Biochemist: What is the target, and where does the binder sit?

Structural biologist: It is a thioredoxin-like fold domain-containing protein from Aeropyrum, possibly just one domain of it. The site is a largely helical surface with an adjoining loop. All structures and outcomes here are computed rather than measured, so they may be mistaken.

Biochemist: The target sequence is: MVEATIYVGIDWRGRLAERVVREAAAILAREYGVPLEVSVVEIPSDSRESESRGLPVLMVDGIVVAEGRVPSIEEVVDGVFKMLEAARGVGPAGFPVFDDGVWDVVEEAIA

The starting binder, a nanobody, is: EVQLVESGGGLVQAGGSLRLSCVASGIISKYDPMAWYRQPPGNERDWVATIAGVITLYADSVKGRFTVSRDNAKNTLYLQMNSLEPEDTATYYCWDEKRGIWGQGTLVTVSS

Numbering runs sequentially along each chain, without an antibody scheme, and all mutations are in the binder. The first trial pairs Y31→V in CDR1 with A52→P in CDR2. Y31 has no stable contact, while A52 rests against target L16. Is the pair deleterious to binding?

Structural biologist: Yes, it is predicted to be severely deleterious, and no reliable pose emerges. Proline may distort CDR2, but this trial cannot separate the mutations. The starting design remains the current lead.

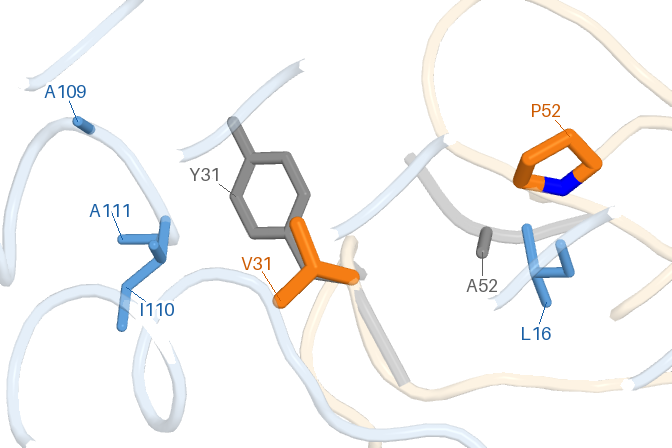
Y31→V and A52→P laid onto the earlier pose near target L16 and I110, with old side chains gray, new ones orange and target residues blue. In every panel, a dashed line is a polar contact in that particular model; only those that persist from model to model count as bonds in the text.

Biochemist: In CDR3, E97 lies against target W12 and R13, forming a salt bridge with R13 and a hydrogen bond to the V70 backbone. Would you expect E97→D to help engagement?

Structural biologist: Yes, it should help, and it becomes the current lead. D97 keeps W12 and the salt bridge but loses the hydrogen bond. The pose shifts, with binder P33 trading target V70 for W12. The shorter acid may suit that new seating.

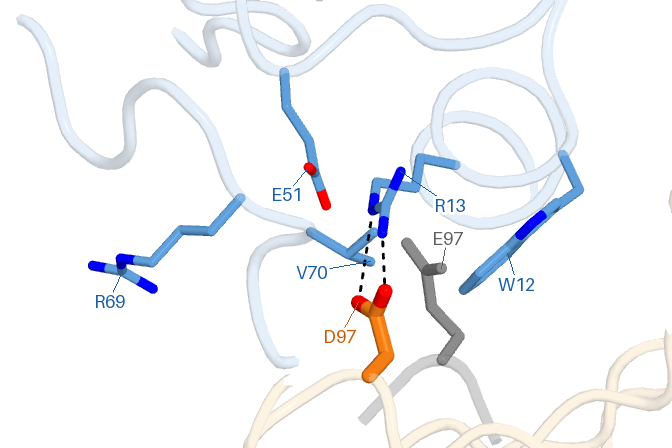
E97→D with target W12, R13 and V70.

Biochemist: In CDR2, T50 touches target W12, and L57 touches W12, R15 and L16. Does T50→I with L57→F reduce affinity?

Structural biologist: Yes, predicted affinity falls sharply, with no dependable pose. Both replacements are larger and could crowd W12, though either might be responsible. Neither is kept.

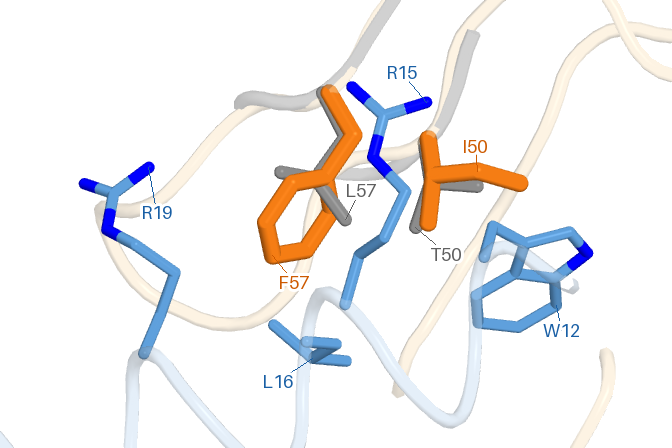
T50→I and L57→F laid onto the earlier pose near target W12, R15 and L16.

Biochemist: I55 in CDR2 contacts target L16 and R19, while D97 meets W12 and pairs with R13. How does I55→L with D97→W fare against the current lead?

Structural biologist: It fares far worse in the prediction, and its placement is uncertain. Tryptophan adds bulk and cannot form the salt bridge, a plausible cause, although leucine may contribute.

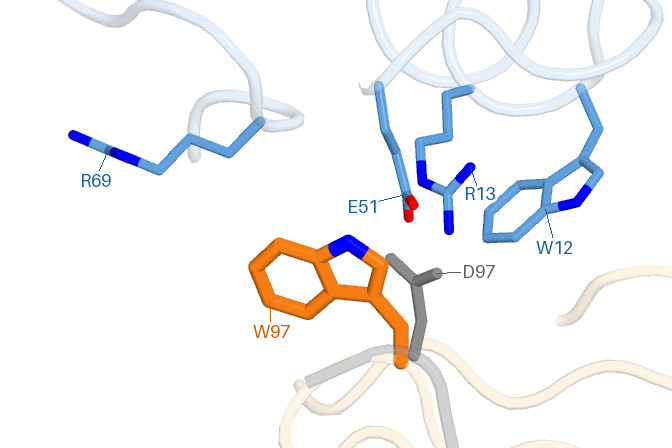
D97→W laid onto the earlier pose near target W12 and R13.

Biochemist: Now I55→L comes with L57→K. Both original residues touch target L16, with I55 also on R19, and L57 on W12 and R15. Is this a gain or a loss?

Structural biologist: Seemingly a large loss, as no convincing complex is predicted. Lysine would bring positive charge near target R15, but I55→L again clouds the attribution.

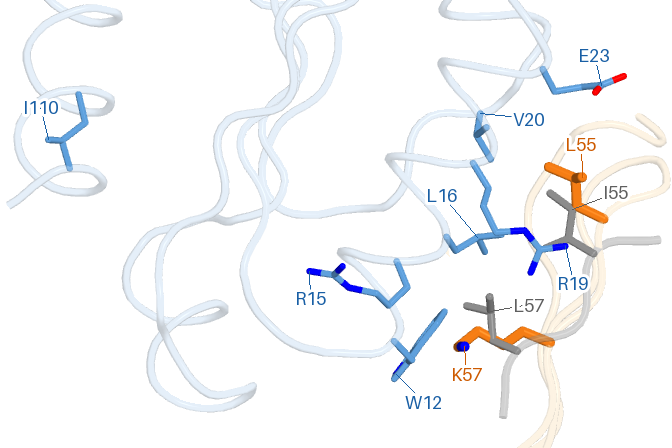
I55→L and L57→K with target R15, L16 and R19.

Biochemist: Binder Y31 only grazes target D104. State how Y31→L alters the interaction.

Structural biologist: It leaves the predicted interaction essentially unaltered, so the current lead stands. L31 finds no lasting contact, suggesting that the aromatic ring contributes little here.

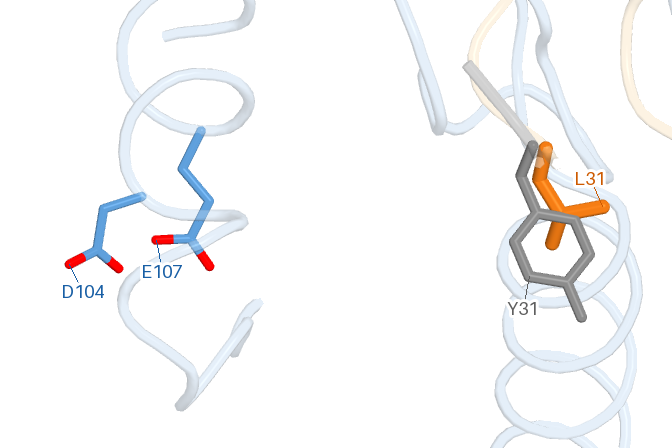
Y31→L with target D104 and E107.

Biochemist: G53 in CDR2 just brushes target E107. Is G53→P deleterious?

Structural biologist: Yes, strongly so in the model. P53 has no stable contact, binder I55 loses target L16 and R19, and L57 loses L16. New salt bridging from binder E44 to target R48 and a hydrogen bond from D97 to the V70 backbone do not compensate. Proline's rigid backbone probably pulls CDR2 off its hydrophobic seat.

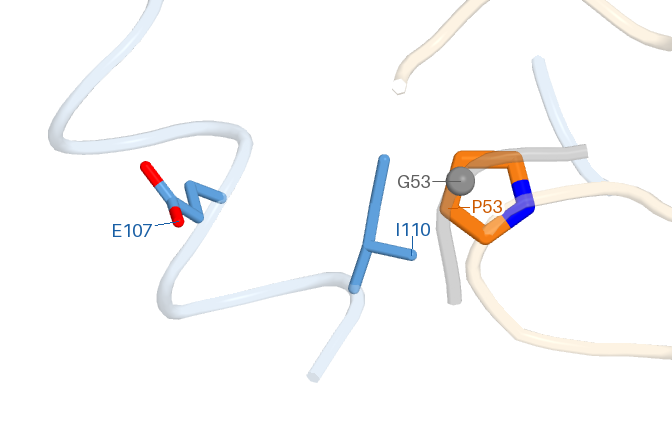
G53→P with target E107 and I110.

Biochemist: Take that same glycine, barely reaching target E107, and K98 in CDR3, which has no consistent partner. Would you expect G53→Y with K98→R to help?

Structural biologist: Yes, the pair should help, and both mutations enter the current lead. Y53 settles against target I73, and binder I55 gains target V20, while R98 remains without a partner. Added hydrophobic contact is an attractive explanation, but this trial does not isolate the tyrosine.

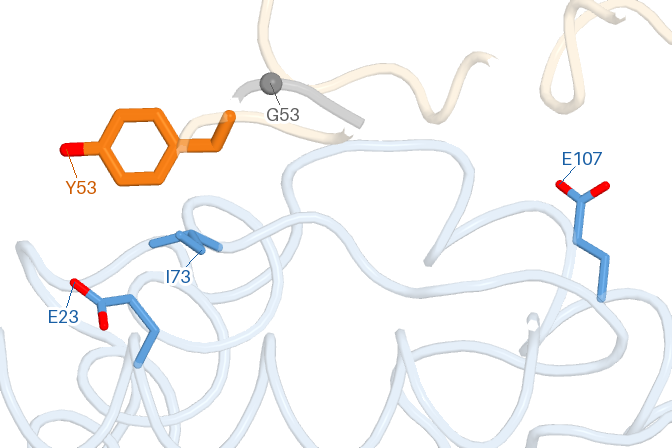
G53→Y with target E23, I73 and E107.

Biochemist: Binder L57 now rests on target R15 and L16. Does L57→P reduce affinity?

Structural biologist: Yes, computed affinity drops steeply, and the pose becomes unreliable. Proline probably sacrifices leucine's reach and, lacking a backbone amide hydrogen, may disturb the strand.

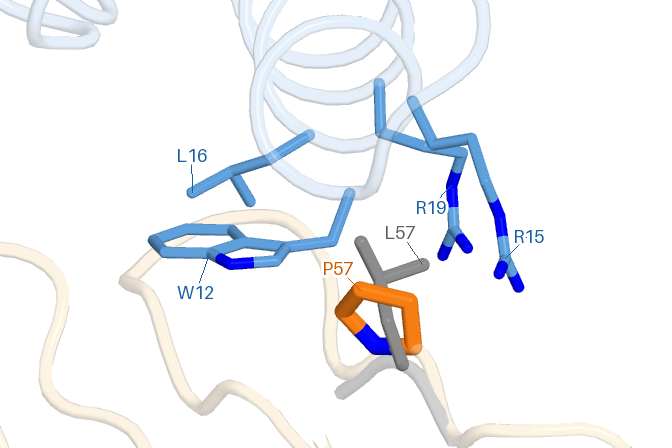
L57→P laid onto the earlier pose near target R15 and L16.

Biochemist: Binder D97 touches target W12 and R13, with a salt bridge to the latter. How does the reversal D97→E fare?

Structural biologist: It is predicted to fare about equally, so D97 stays. E97 keeps the salt bridge, reaches target R69 and V70, and hydrogen bonds to the V70 backbone. Binder S29 gains a hydrogen bond to target E74, and Y31 meets I73. However, binder E97 and P33 lose W12, and binder D32 approaches the like-charged E74. These changes may cancel, so aspartate's earlier advantage seems to depend on context.

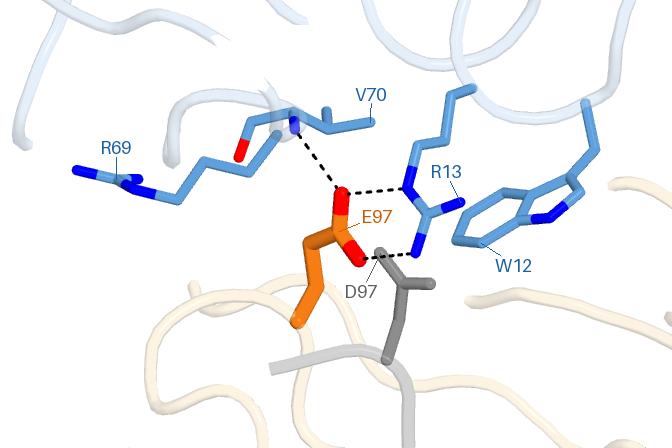
D97→E with target W12, R13, R69 and V70.

Biochemist: Binder A52 sits against target L16. Is A52→P alone a gain or a loss?

Structural biologist: Seemingly a heavy loss, with no trustworthy pose predicted. This spot probably needs a small residue and an undistorted backbone. The proline could account for the first trial without any effect from Y31→V.

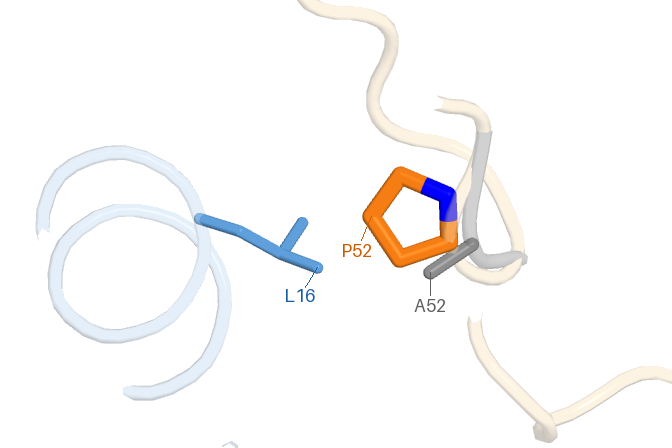
A52→P laid onto the earlier pose near target L16.

Biochemist: D97 still contacts target W12 and pairs with R13. State how D97→F alters the interaction.

Structural biologist: The predicted interaction is greatly diminished, and the binder has no clear placement. Both acids preserve the salt bridge and both aromatic variants lose the pose, which suggests that negative charge matters here and a bulky ring cannot replace it.

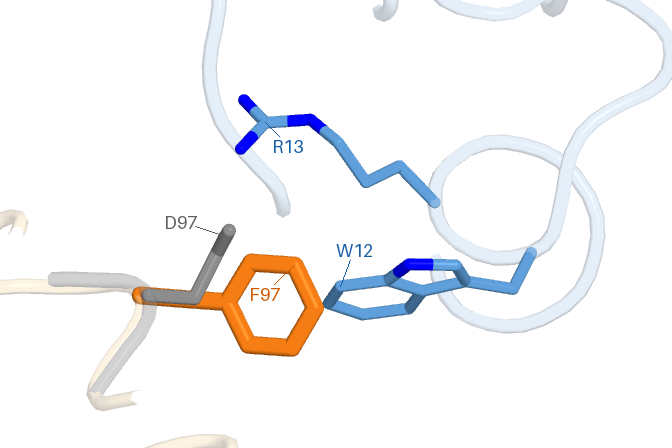
D97→F laid onto the earlier pose near target W12 and R13.

Biochemist: Binder Y31 now skims target S72 and E74. Is Y31→K deleterious?

Structural biologist: No, it is predicted to be advantageous and joins the current lead. K31 only skims the same residues, while binder Y53 gains a hydrogen bond to the target I73 backbone. Positive charge near E74 might help, which would fit leucine's lack of effect, but no salt bridge appears to confirm that.

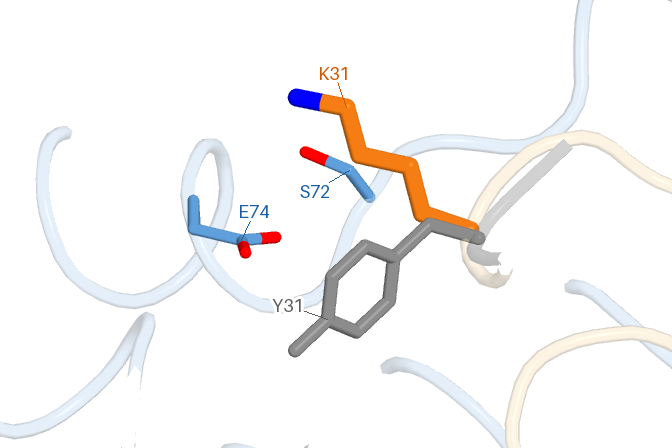
Y31→K with target S72 and E74, the old binder laid onto the new pose.

Biochemist: Binder Y53 lies against target I73 and I110, and hydrogen bonds to E74 and the I73 backbone. Would you expect Y53→G to help?

Structural biologist: No, it should badly hinder engagement. G53 holds no contact and binder I55 loses target V20, although K31 picks up target E107. With R98 still present, this isolates the tyrosine, whose ring and hydroxyl appear to anchor this edge of the site. Y53 stays.

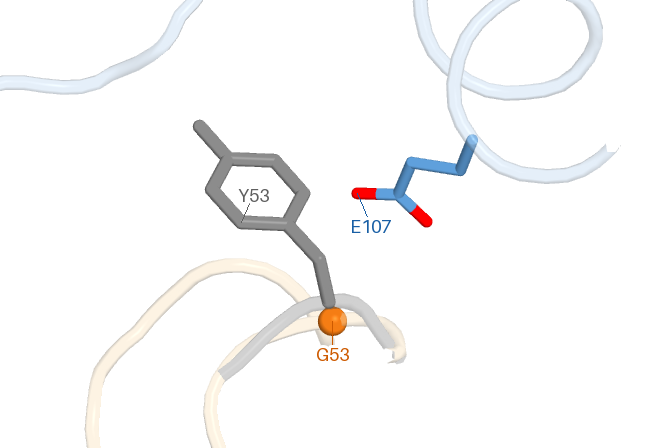
Y53→G with target E107, the old binder laid onto the new pose.

Biochemist: Binder I55 covers target L16, R19 and V20, and D97 meets W12 and R13. Does I55→F with D97→E reduce affinity?

Structural biologist: Yes, predicted affinity decreases. Yet F55 keeps those contacts and adds target E23, E97 retains the salt bridge, binder Y53 gains V20, and L57 gains W12. The contacts do not explain the decline. Since D97→E was neutral earlier, suspicion falls on phenylalanine, but the background has changed. Neither is kept.

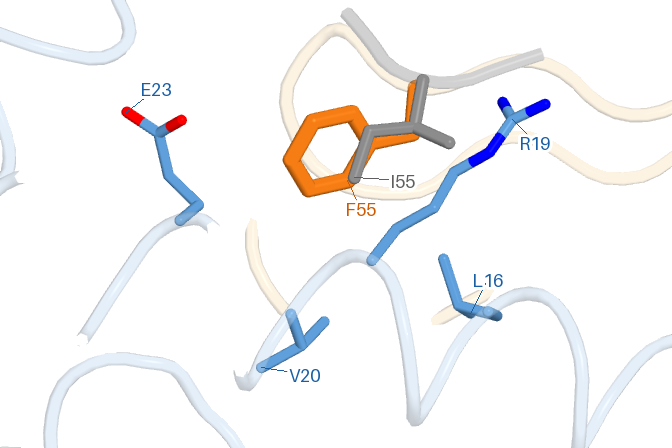
I55→F with target L16, R19, V20 and E23.

Biochemist: How does L57→E fare, replacing the leucine that lies across target R15 and L16?

Structural biologist: It fares much worse in the model. E57 forms a salt bridge with R15 but loses L16, while binder P33 regains target V70. An exposed ion pair apparently cannot repay the loss of hydrophobic cover on L16.

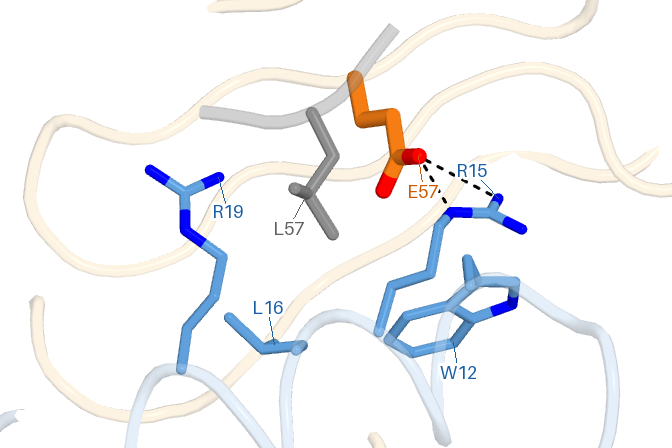
L57→E with target R15 and L16.

Biochemist: K30 in CDR1 has no regular target contact. Is K30→F a gain or a loss?

Structural biologist: Seemingly neither; the prediction is a wash, and K30 stays. F30 only brushes target I110, and binder Y53 gains V20. The ring is probably too peripheral to bury much surface.

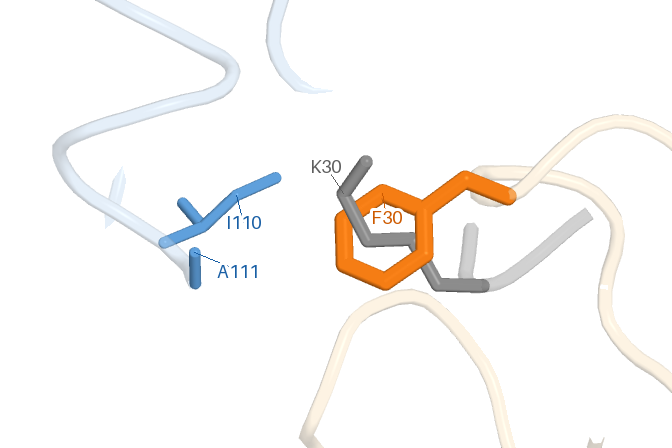
K30→F with target I110 and A111.

Biochemist: K30 remains unengaged, and Y58 in CDR2 scarcely reaches target R15. State how K30→L with Y58→A alters the interaction.

Structural biologist: The modelled interaction is practically unaltered, and the current lead stands. L30 finds no partner and A58 remains marginal to R15, suggesting that neither side chain carries much of the interface.

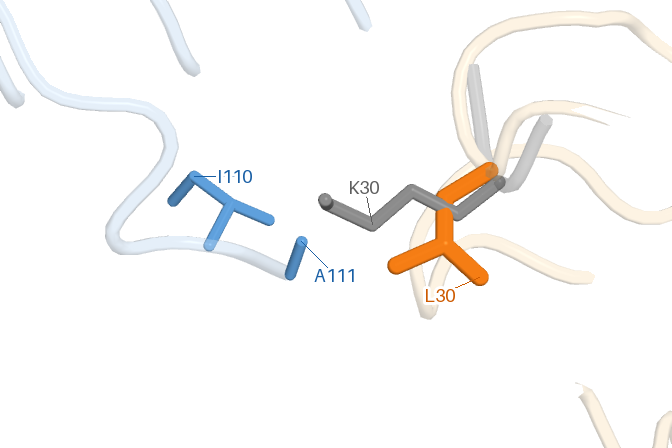
K30→L with target I110 and A111.

Biochemist: Which design comes out best overall?

Structural biologist: The one carrying Y31→K, G53→Y, E97→D and K98→R. It is predicted to bind far better than the start, with a confidently modelled interface. Its sequence is: EVQLVESGGGLVQAGGSLRLSCVASGIISKKDPMAWYRQPPGNERDWVATIAYVITLYADSVKGRFTVSRDNAKNTLYLQMNSLEPEDTATYYCWDDRRGIWGQGTLVTVSS

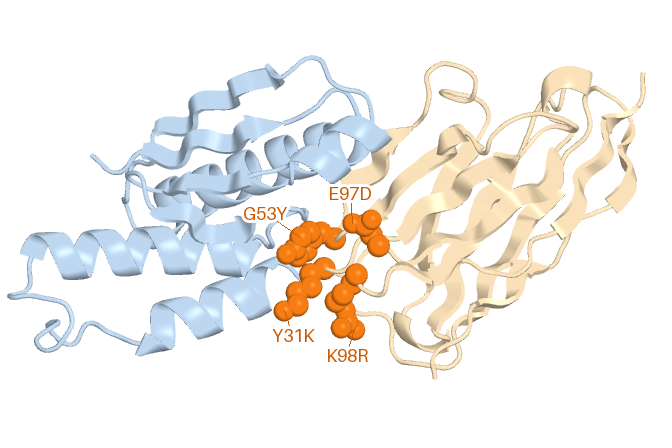
The whole final complex, with the target pale blue, the binder pale orange and side chains that differ from the start as orange spheres.

Biochemist: What does this target want from a binder?

Structural biologist: The predictions favor close cover of target W12 and L16. Binder P33, W47, T50 and D97 surround W12, with Y37 hydrogen bonding to it. Binder P33, A52, I55 and L57 cover L16, with I55 extending to R19 and V20, and L57 to R15. That argues for keeping alanine at 52 and aliphatic side chains at 55 and 57, though 55 was never changed alone.

They also favor an acid at binder 97 to pair with target R13, and tyrosine at 53 to lie against I73 and I110 while making hydrogen bonds. Lysine at 31 helps for less certain reasons, R98 has no demonstrated benefit of its own, and 30 and 58 appear tolerant.

They disfavor proline at 52, 53 or 57, an aromatic ring at 97, a return to glycine at 53, and trading the hydrophobic contact at 57 for a charge, even one that makes a salt bridge.